# Changing a minibinder against a DUF1795 protein

The target is a bacterial DUF1795 domain-containing protein.

Target sequence: MPSVKATVLFSNQRIKIVPPPLPLNCQLDGGHLLVEPHREFSSRIYASAEEAIQLMAATMLAGQALTQVLKVEEINYQEMANWQLAQGNAKRMQIHVFGRSAVQRYQTRGESIRFFARDHPIYTSVYQPLSTEIVLQLWQAIEQQLQHQPFRKLMA

Starting binder sequence: SRDERILELFDEFQEKMEELQAQGKGDRSDKVLKEAFEEAVKNLLKADKAKSEEEFEEALEKAREAAERQVKEALKQ

Structure prediction before any mutation:
């Protein structure tokens, strides 16, 4: 059961990386991480220059961590702030980072990642969120990578 | 559950690190703090893989001890 408060894999003053409690991509298919600015804005086009650098570095870091830990073949990135509207919320920028696994349990790797209706039971009843072991391993991978370019900018 | 206990402790470590960074008493590049939380997380992984309740509780205690010792050291600075 996912925590009411999301676990945080990385946070600094500008952005955070979190595993969503109700993932849009199953762990078996490569997993799902969110990269979120702390400041609320609706799209990357409103990010400050510093925030843009931080977001790009953080998305690369999240993608590398998924690749290292879940051994995925590709990473897909999507920015879908309008999805907040379906939940009755204002649009908020966040970047979805999806692993694409050769396992292909529920998603075909060679096709666009498929999303079902927001209330579809697959998200609550079928998809596996990242396990505790994977969450901890992702933290370790992130900590290892932070000293290397381009991730050094996240250390400030 | 065991998963809940492990993640609660992990979240506590992350929150404490953020508090120390906000106070200027540690940052992510601090080798001592980095090693402490890496050791704590290593023990959380041992707890996740524990085959008995005794191994589980021991690993959690070691994780907590690692994080607490290094937080104490950071506060001396």
């Amino acid at each position: 059961m996912p925590s009411v408060k999301a676990t945080v894999l990385f946070s600094n003053q500008r952005i955070k990386i979190v595993p969503p409690p109700l993932p849009l991509n199953c762990q078996l298919d490569g997993g799902h991480l969110l990269v979120e600015p702390h400041r609320e804005f609706s799209s990357r086009i409103y990010a400050s220059a510093e925030e843009a650098i931080q977001l790009m570095a953080a998305t690369m870091l999240a993608g590398q961590a998924l690749t290292q830990v879940l051994k995925v073949e590709e990473i897909n990135y999507q920015e879908m702030a309008n999805w907040q509207l379906a939940q009755g919320n204002a649009k908020r920028m966040q970047i979805h980072v999806f692993g694409r696994s050769a396992v292909q349990r529920y998603q075909t790797r060679g096709e666009s990642i498929r999303f079902f209706a927001r209330d579809h039971p697959i998200y609550t009843s079928v998809y596996q969120p990242l396990s505790t072991e994977i969450v901890l391993q992702l933290w370790q991978a992130i900590e290892q990578q932070l000293q290397h370019q381009p991730f050094r900018k996240l250390m400030a | 559950s065991r998963d809940e206990r492990i993640l609660e402790l992990f979240d506590e470590f992350q929150e404490k690190m953020e508090e120390l960074q906000a106070q200027g008493k540690g940052d992510r590049s601090d080798k001592v703090l980095k090693e402490a939380f890496e050791e704590a997380v290593k023990n959380l992984l041992k707890a996740d893989k524990a085959k008995s309740e005794e191994e589980f509780e021991e690993a959690l205690e070691k994780a907590r001890e690692a994080a607490e010792r290094q937080v104490k050291e950071a506060l001396k600075q």

None of these binders was made or assayed, so every structure and every effect on binding is a computed prediction.

## Step 1: K34→R + E38→V

In the binder's second helix, K34 only grazed target E143 and Q147, while E38 lay against target W139. The double change was predicted to be advantageous, and this design became the incumbent.

R34 formed a salt bridge with target E143, which binder R28 gave up, and reached target M155. V38 kept the W139 contact. Arginine's reach and valine's nonpolar surface may both have helped, but their contributions could not be separated.

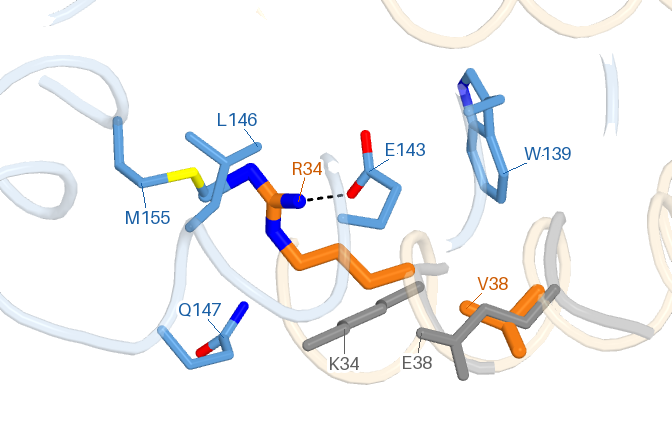
K34→R + E38→V near target W139, E143 and M155, with old side chains in gray, new ones in orange and target residues in blue. The close-ups each come from a single predicted structure, whose polar contacts are dashed; the text counts only contacts that most of the models share.

## Step 2: Q14→L

Q14, in the binder's first helix, hydrogen-bonded to the backbone of target V8 and to target W139, which it also leaned against. Predicted binding was much weaker with leucine.

L14 touched only V8. Its side chain cannot form hydrogen bonds, and nonpolar contact apparently made a poor substitute.

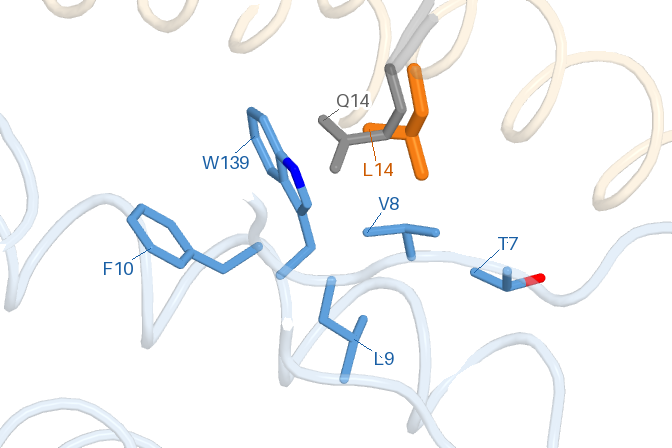
Q14→L beside target V8 and W139.

## Step 3: F10→M

The ring of binder F10, also in the first helix, rested against target T7, L136 and W139. The methionine variant was a far poorer predicted binder.

M10 kept T7 and W139 but traded L136 for target L9 and V135. The binder moved, losing D11's hydrogen bond to target T7 and R34's salt bridge to target E143. A flexible chain may have seated it differently from a flat ring.

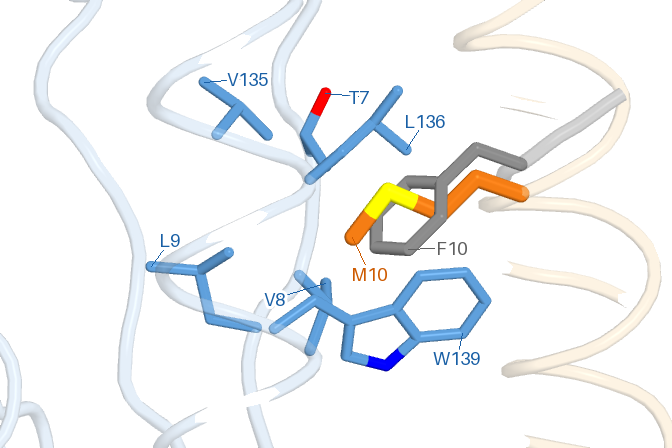
F10→M among target T7, L9, V135, L136 and W139.

## Step 4: L7→S + K49→R

Binder L7, in the first helix, touched target T132, and K49, in the second, formed a salt bridge with target E133. Together the changes were predicted to be damaging.

S7 hydrogen-bonded to T132 and R49 preserved the bridge, though binder L45 lost touch with E133. Giving up leucine's nonpolar bulk was a plausible cost, but neither change was tried alone.

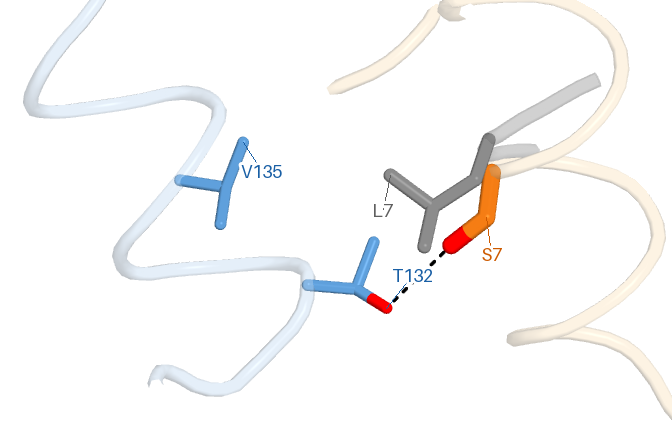
L7→S near target T132 and V135.

## Step 5: F10→M + R34→K

Binder F10 contacted target T7, L136 and W139, while R34 paired with target E143 and touched M155. Replacing both was predicted to be tolerated, with no clear gain, so the incumbent stayed.

M10 made the same contacts as in step 3, and K34 lay against target Q147. The binder again moved, and D11 now hydrogen-bonded to the backbone of target V8 instead of to T7. The contacts did not explain why this pair fared so much better than F10→M alone.

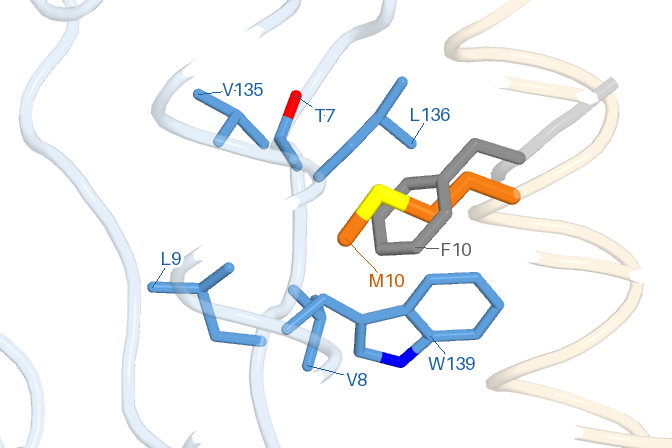
F10→M with target T7, V8, L9, V135, L136 and W139.

## Step 6: D3→H + L7→T

Binder D3 and L7, a turn apart in the first helix, both rested on target T132. This combination was predicted to be severely damaging.

The variant could not be placed reliably on the target, leaving no new contacts to interpret. As in step 4, a setback accompanied a smaller, more polar residue at position 7, but here the histidine could equally have been responsible.

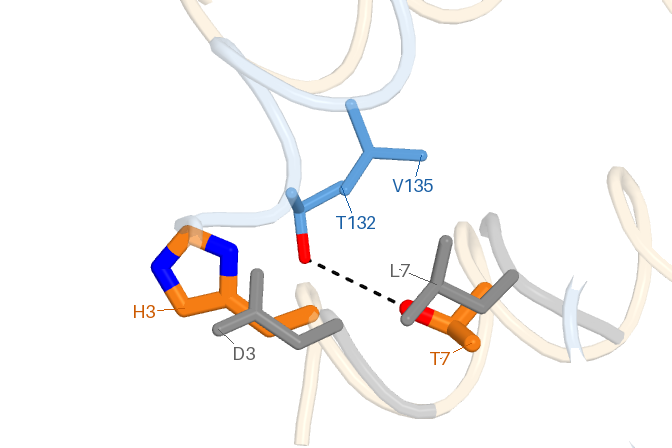
D3→H + L7→T near target T132 and V135.

## Step 7: V41→A

From the binder's second helix, V41 nestled against target L136, W139 and Q140. Alanine made predicted binding far weaker.

A41 reached only W139. Binder F10 also lost target L136, and R34 lost its bridge to target E143. A lone methyl group was probably too small to fill the space between the helices.

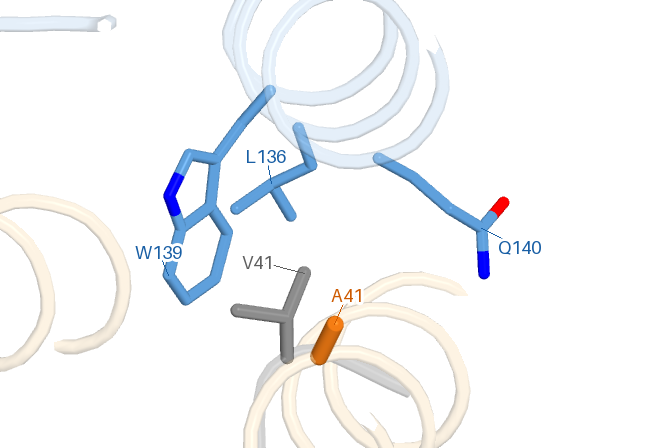
V41→A facing target L136, W139 and Q140.

## Step 8: E15→P + L44→A

Binder E15 formed a salt bridge with target K5, and L44 covered target L136. The resulting design was a much poorer predicted binder.

No dependable bound arrangement emerged. Proline lacks the backbone NH needed within a helix and may have distorted the first one, while alanine removed nonpolar surface from the second. Either could have sufficed.

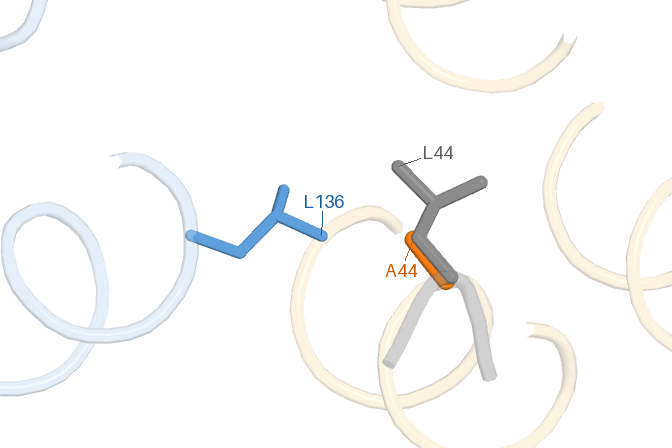
L44→A beside target L136.

## Step 9: V41→M

Binder V41 was again in its place against target L136, W139 and Q140. Methionine there was predicted to be highly damaging.

Despite its length, M41 touched only W139. Binder F37 and V38 lost that tryptophan, and L44 lost L136. Taken with the alanine result, this suggested a site that needed a particular shape, with a longer chain disturbing the fit of its neighbors.

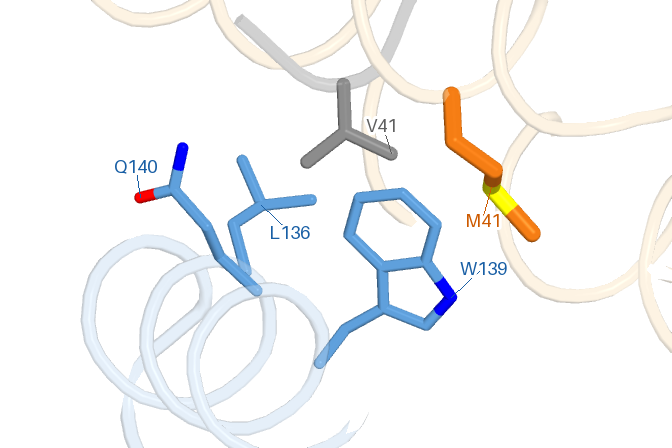
V41→M facing target L136, W139 and Q140.

## Step 10: I6→Y + R34→K

Binder I6, in the first helix, lay against target T132, and R34 engaged target E143 and M155. Predicted binding became much weaker.

The variant's position on the target was too uncertain for its contacts to be read. The bulky tyrosine may have crowded T132, though the lysine could not be cleared of blame.

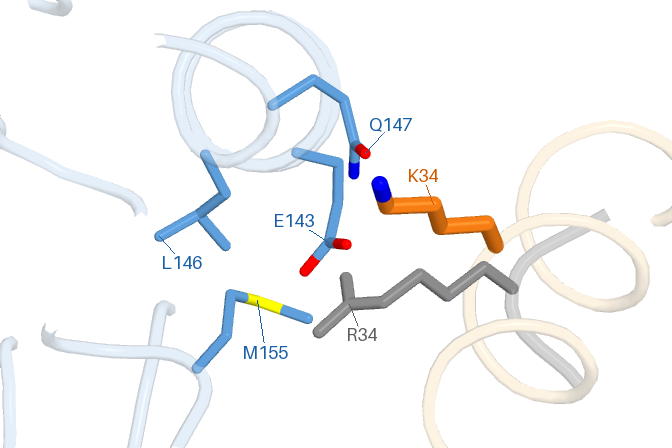
R34→K near target E143, L146, Q147 and M155, with the variant overlaid on the earlier design's pose.

## Step 11: M17→K

Binder M17, in the first helix, merely brushed target W139. Lysine left predicted binding essentially unchanged and was not carried forward.

K17 formed a salt bridge with target E143 while binder R34 lost its own. Exchanging one partner for another probably brought no net benefit.

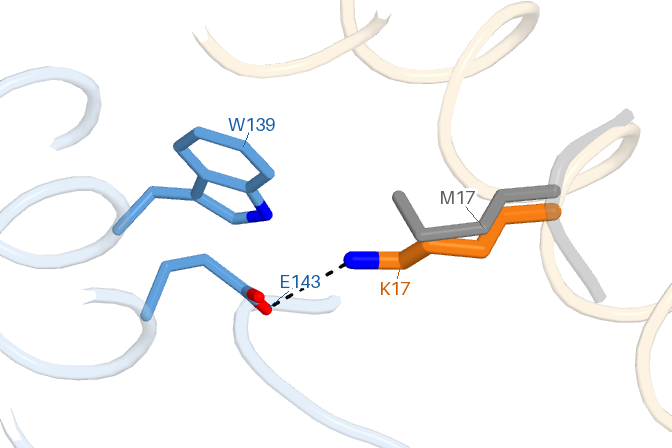
M17→K near target W139 and E143.

## Step 12: D11→L + Q14→I

Binder D11 touched and hydrogen-bonded to target T7, while Q14 hydrogen-bonded to the target's V8 backbone and W139. This variant was a far poorer predicted binder.

L11 still touched T7 and I14 touched V8, but the hydrogen bonds were gone. Binder L7 and F10 also lost target T132 and T7, respectively. Echoing step 2, the result suggested that this target loop favored polar partners, although the role of position 11 was not isolated.

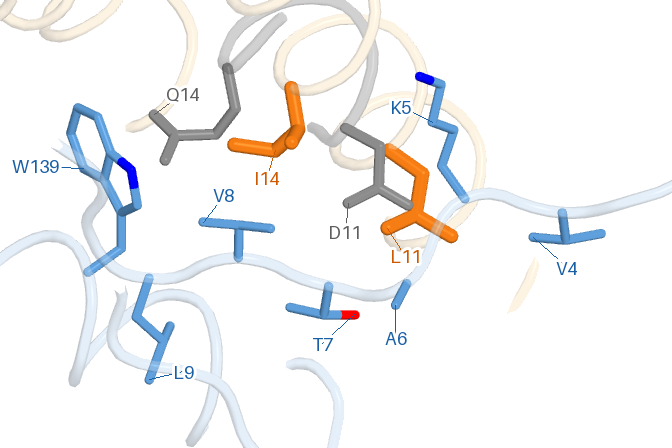
D11→L + Q14→I beside target T7, V8 and W139.

## Step 13: E18→A + D48→V

Binder E18, in the first helix, made only glancing contact with target V8 and S11. D48, in the second, sat close to the similarly charged target E133. Predicted binding was stronger with both changes, and the design became the new incumbent.

A18 had no consistent target contact, while V48 settled against E133. Relief of repulsion between the acidic side chains was the likeliest explanation, though the alanine, which favors helices, may have contributed.

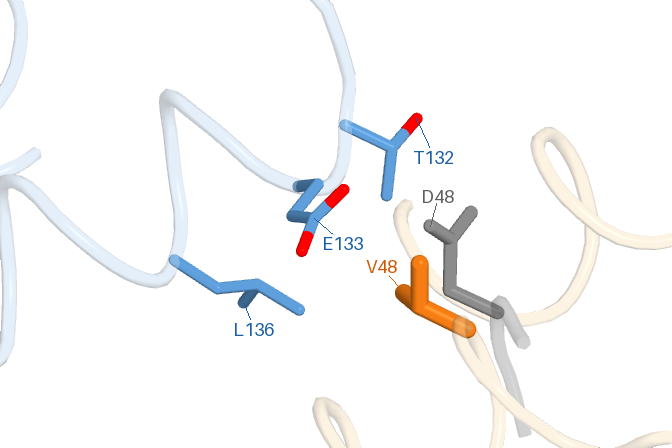
D48→V near target T132, E133 and L136.

## Step 14: D3→E + R34→K

Binder D3 touched target T132. In the new incumbent, R34 formed a salt bridge with target E143, hydrogen-bonded to the target's L9 backbone and W139, and lay along W139, I142, E143 and L146. The pair of changes was predicted to be damaging.

E3 still touched T132, but K34 retained only the salt bridge. Binder K31 also lost a hydrogen bond to target Q147. Arginine's broad guanidinium group may have mattered in this arrangement, although step 5 had tolerated lysine in another, and D3→E was not tried alone.

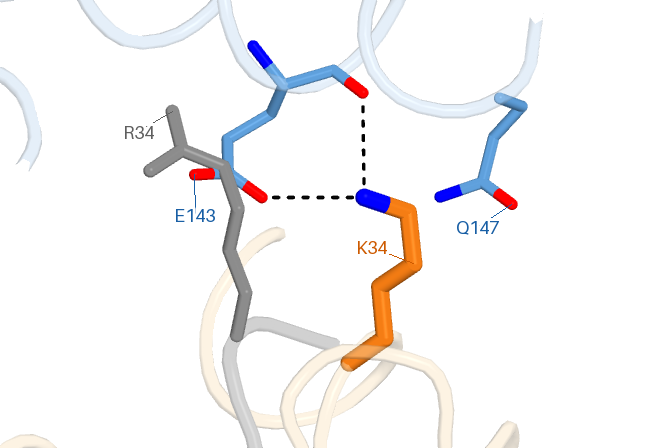
R34→K near target E143 and Q147, with the old binder overlaid on the new pose.

## Step 15: E15→I + R34→D

Binder E15 had no lasting target contact in this incumbent, whereas R34 was engaged with target E143 and the residues around it. The variant was a poorer predicted binder.

I15 likewise found no steady partner, and D34 put a negative charge beside E143. Turning an attraction into a repulsion was the more likely cause.

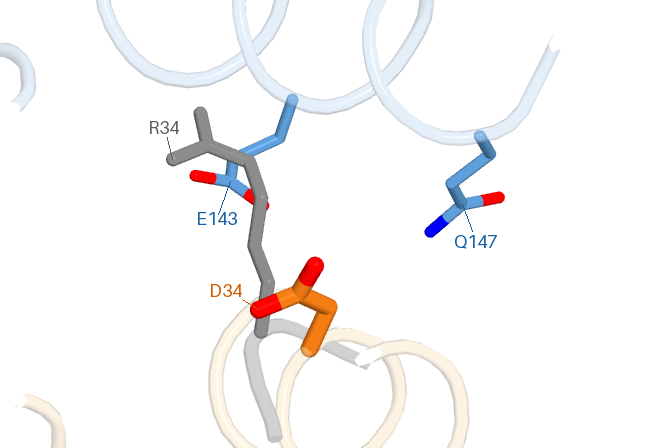
R34→D near target E143 and Q147, with the old binder overlaid on the new pose.

## Step 16: V41→I + L45→I

Binder V41 contacted target L136, W139 and Q140, and L45, a turn further on, contacted target E133, L136 and Q137. With isoleucine at both positions, predicted binding was weaker.

I41 kept only W139, I45 touched L136 and Q140, and binder F37 lost W139. Since the side chains remained nonpolar, the cost probably lay in their shape, at one position or both.

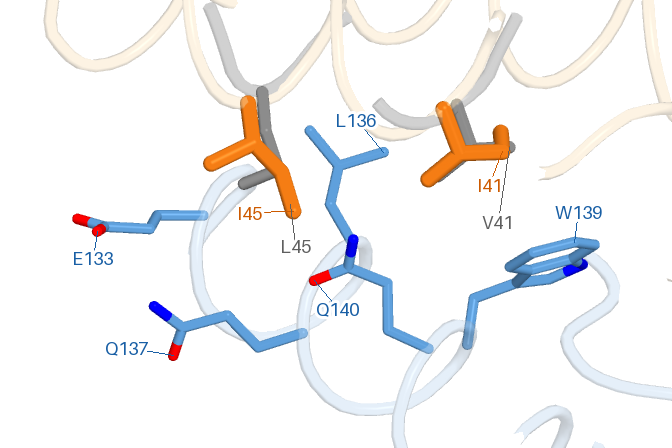
V41→I + L45→I along target E133, L136, Q137, W139 and Q140.

## Step 17: F10→H

Binder F10 still sat against target T7, L136 and W139. Histidine was predicted to be damaging.

H10 kept W139 and hydrogen-bonded to the backbone of target V8, but lost T7 and L136. The binder changed position, with R28 replacing R34 as the partner of target E143. The smaller, polar ring probably suited this largely nonpolar patch less well.

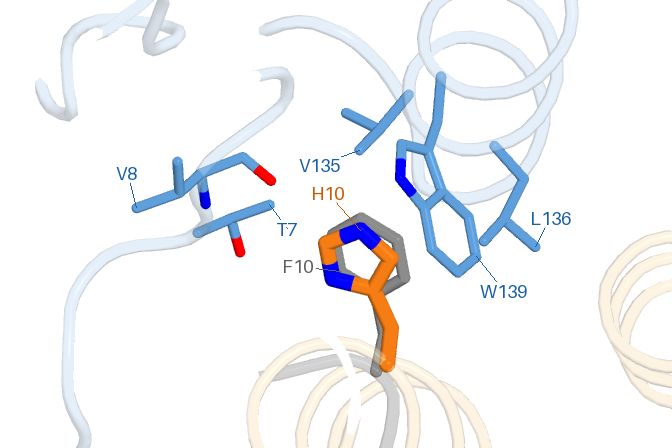
F10→H among target T7, V8, L136 and W139.

## Step 18: F37→R

Binder F37, in the second helix, leaned on target W139. The arginine variant was a better predicted binder and became the incumbent.

R37 kept the W139 contact while lying against target E143 and forming a salt bridge with it. As the binder resettled, R28 also paired with E143, R34 let go of it, and Q14 regained its hydrogen bond to the backbone of target V8. Arginine probably suited this spot because it could both lie along an aromatic ring and reach a neighboring acid.

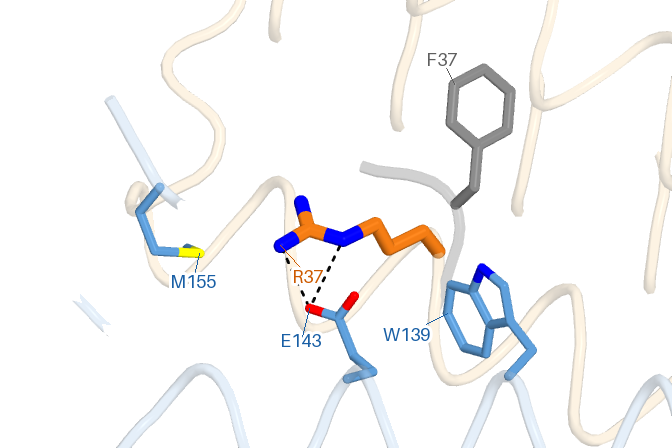
F37→R near target W139, E143 and M155.

## The final design

The best design overall carried E18→A + K34→R + F37→R + E38→V + D48→V. Its predicted binding was far stronger than that of the starting sequence, and its interface was modelled with confidence.

Final binder sequence: SRDERILELFDEFQEKMAELQAQGKGDRSDKVLREARVEAVKNLLKAVKAKSEEEFEEALEKAREAAERQVKEALKQ

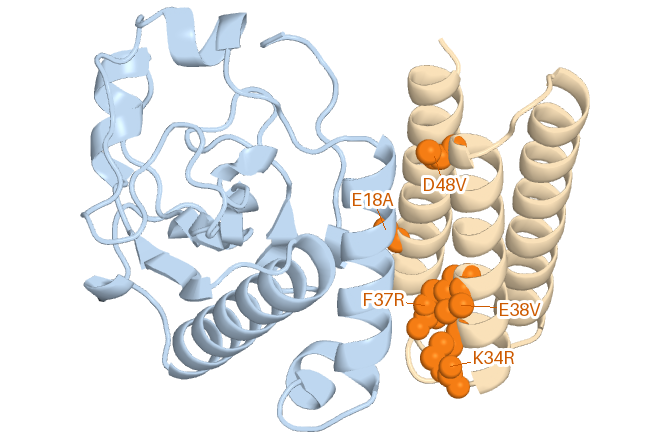
The final complex, with the target in pale blue, the binder in pale orange and the changed side chains as orange spheres.

## What the predictions favored

Target L136 and W139 called for closely fitting nonpolar partners, supplied by binder F10, V38, V41, L44 and L45. Position 41 did best with valine, as both shorter and longer side chains greatly weakened predicted binding. Position 10 preferred phenylalanine, although methionine was tolerated in one combination. Binder I6 and L7 covered target T132, and no variant replacing either matched the incumbent, though neither was changed alone.

The target loop at T7 and V8 favored hydrogen-bonding partners, most clearly Q14 and probably D11. Target E143 favored nearby arginines, with R37 and R28 pairing with it in the final design while R34 touched target Q147. Beside target E133, the predictions favored a neutral V48, with K49 providing the opposite charge.

The predictions argued against acidic residues facing E133 or E143, nonpolar replacements for Q14, resizing V41 and, less certainly, proline within the first helix. A new hydrogen bond or salt bridge was no guarantee of stronger predicted binding when it came at the cost of an existing contact.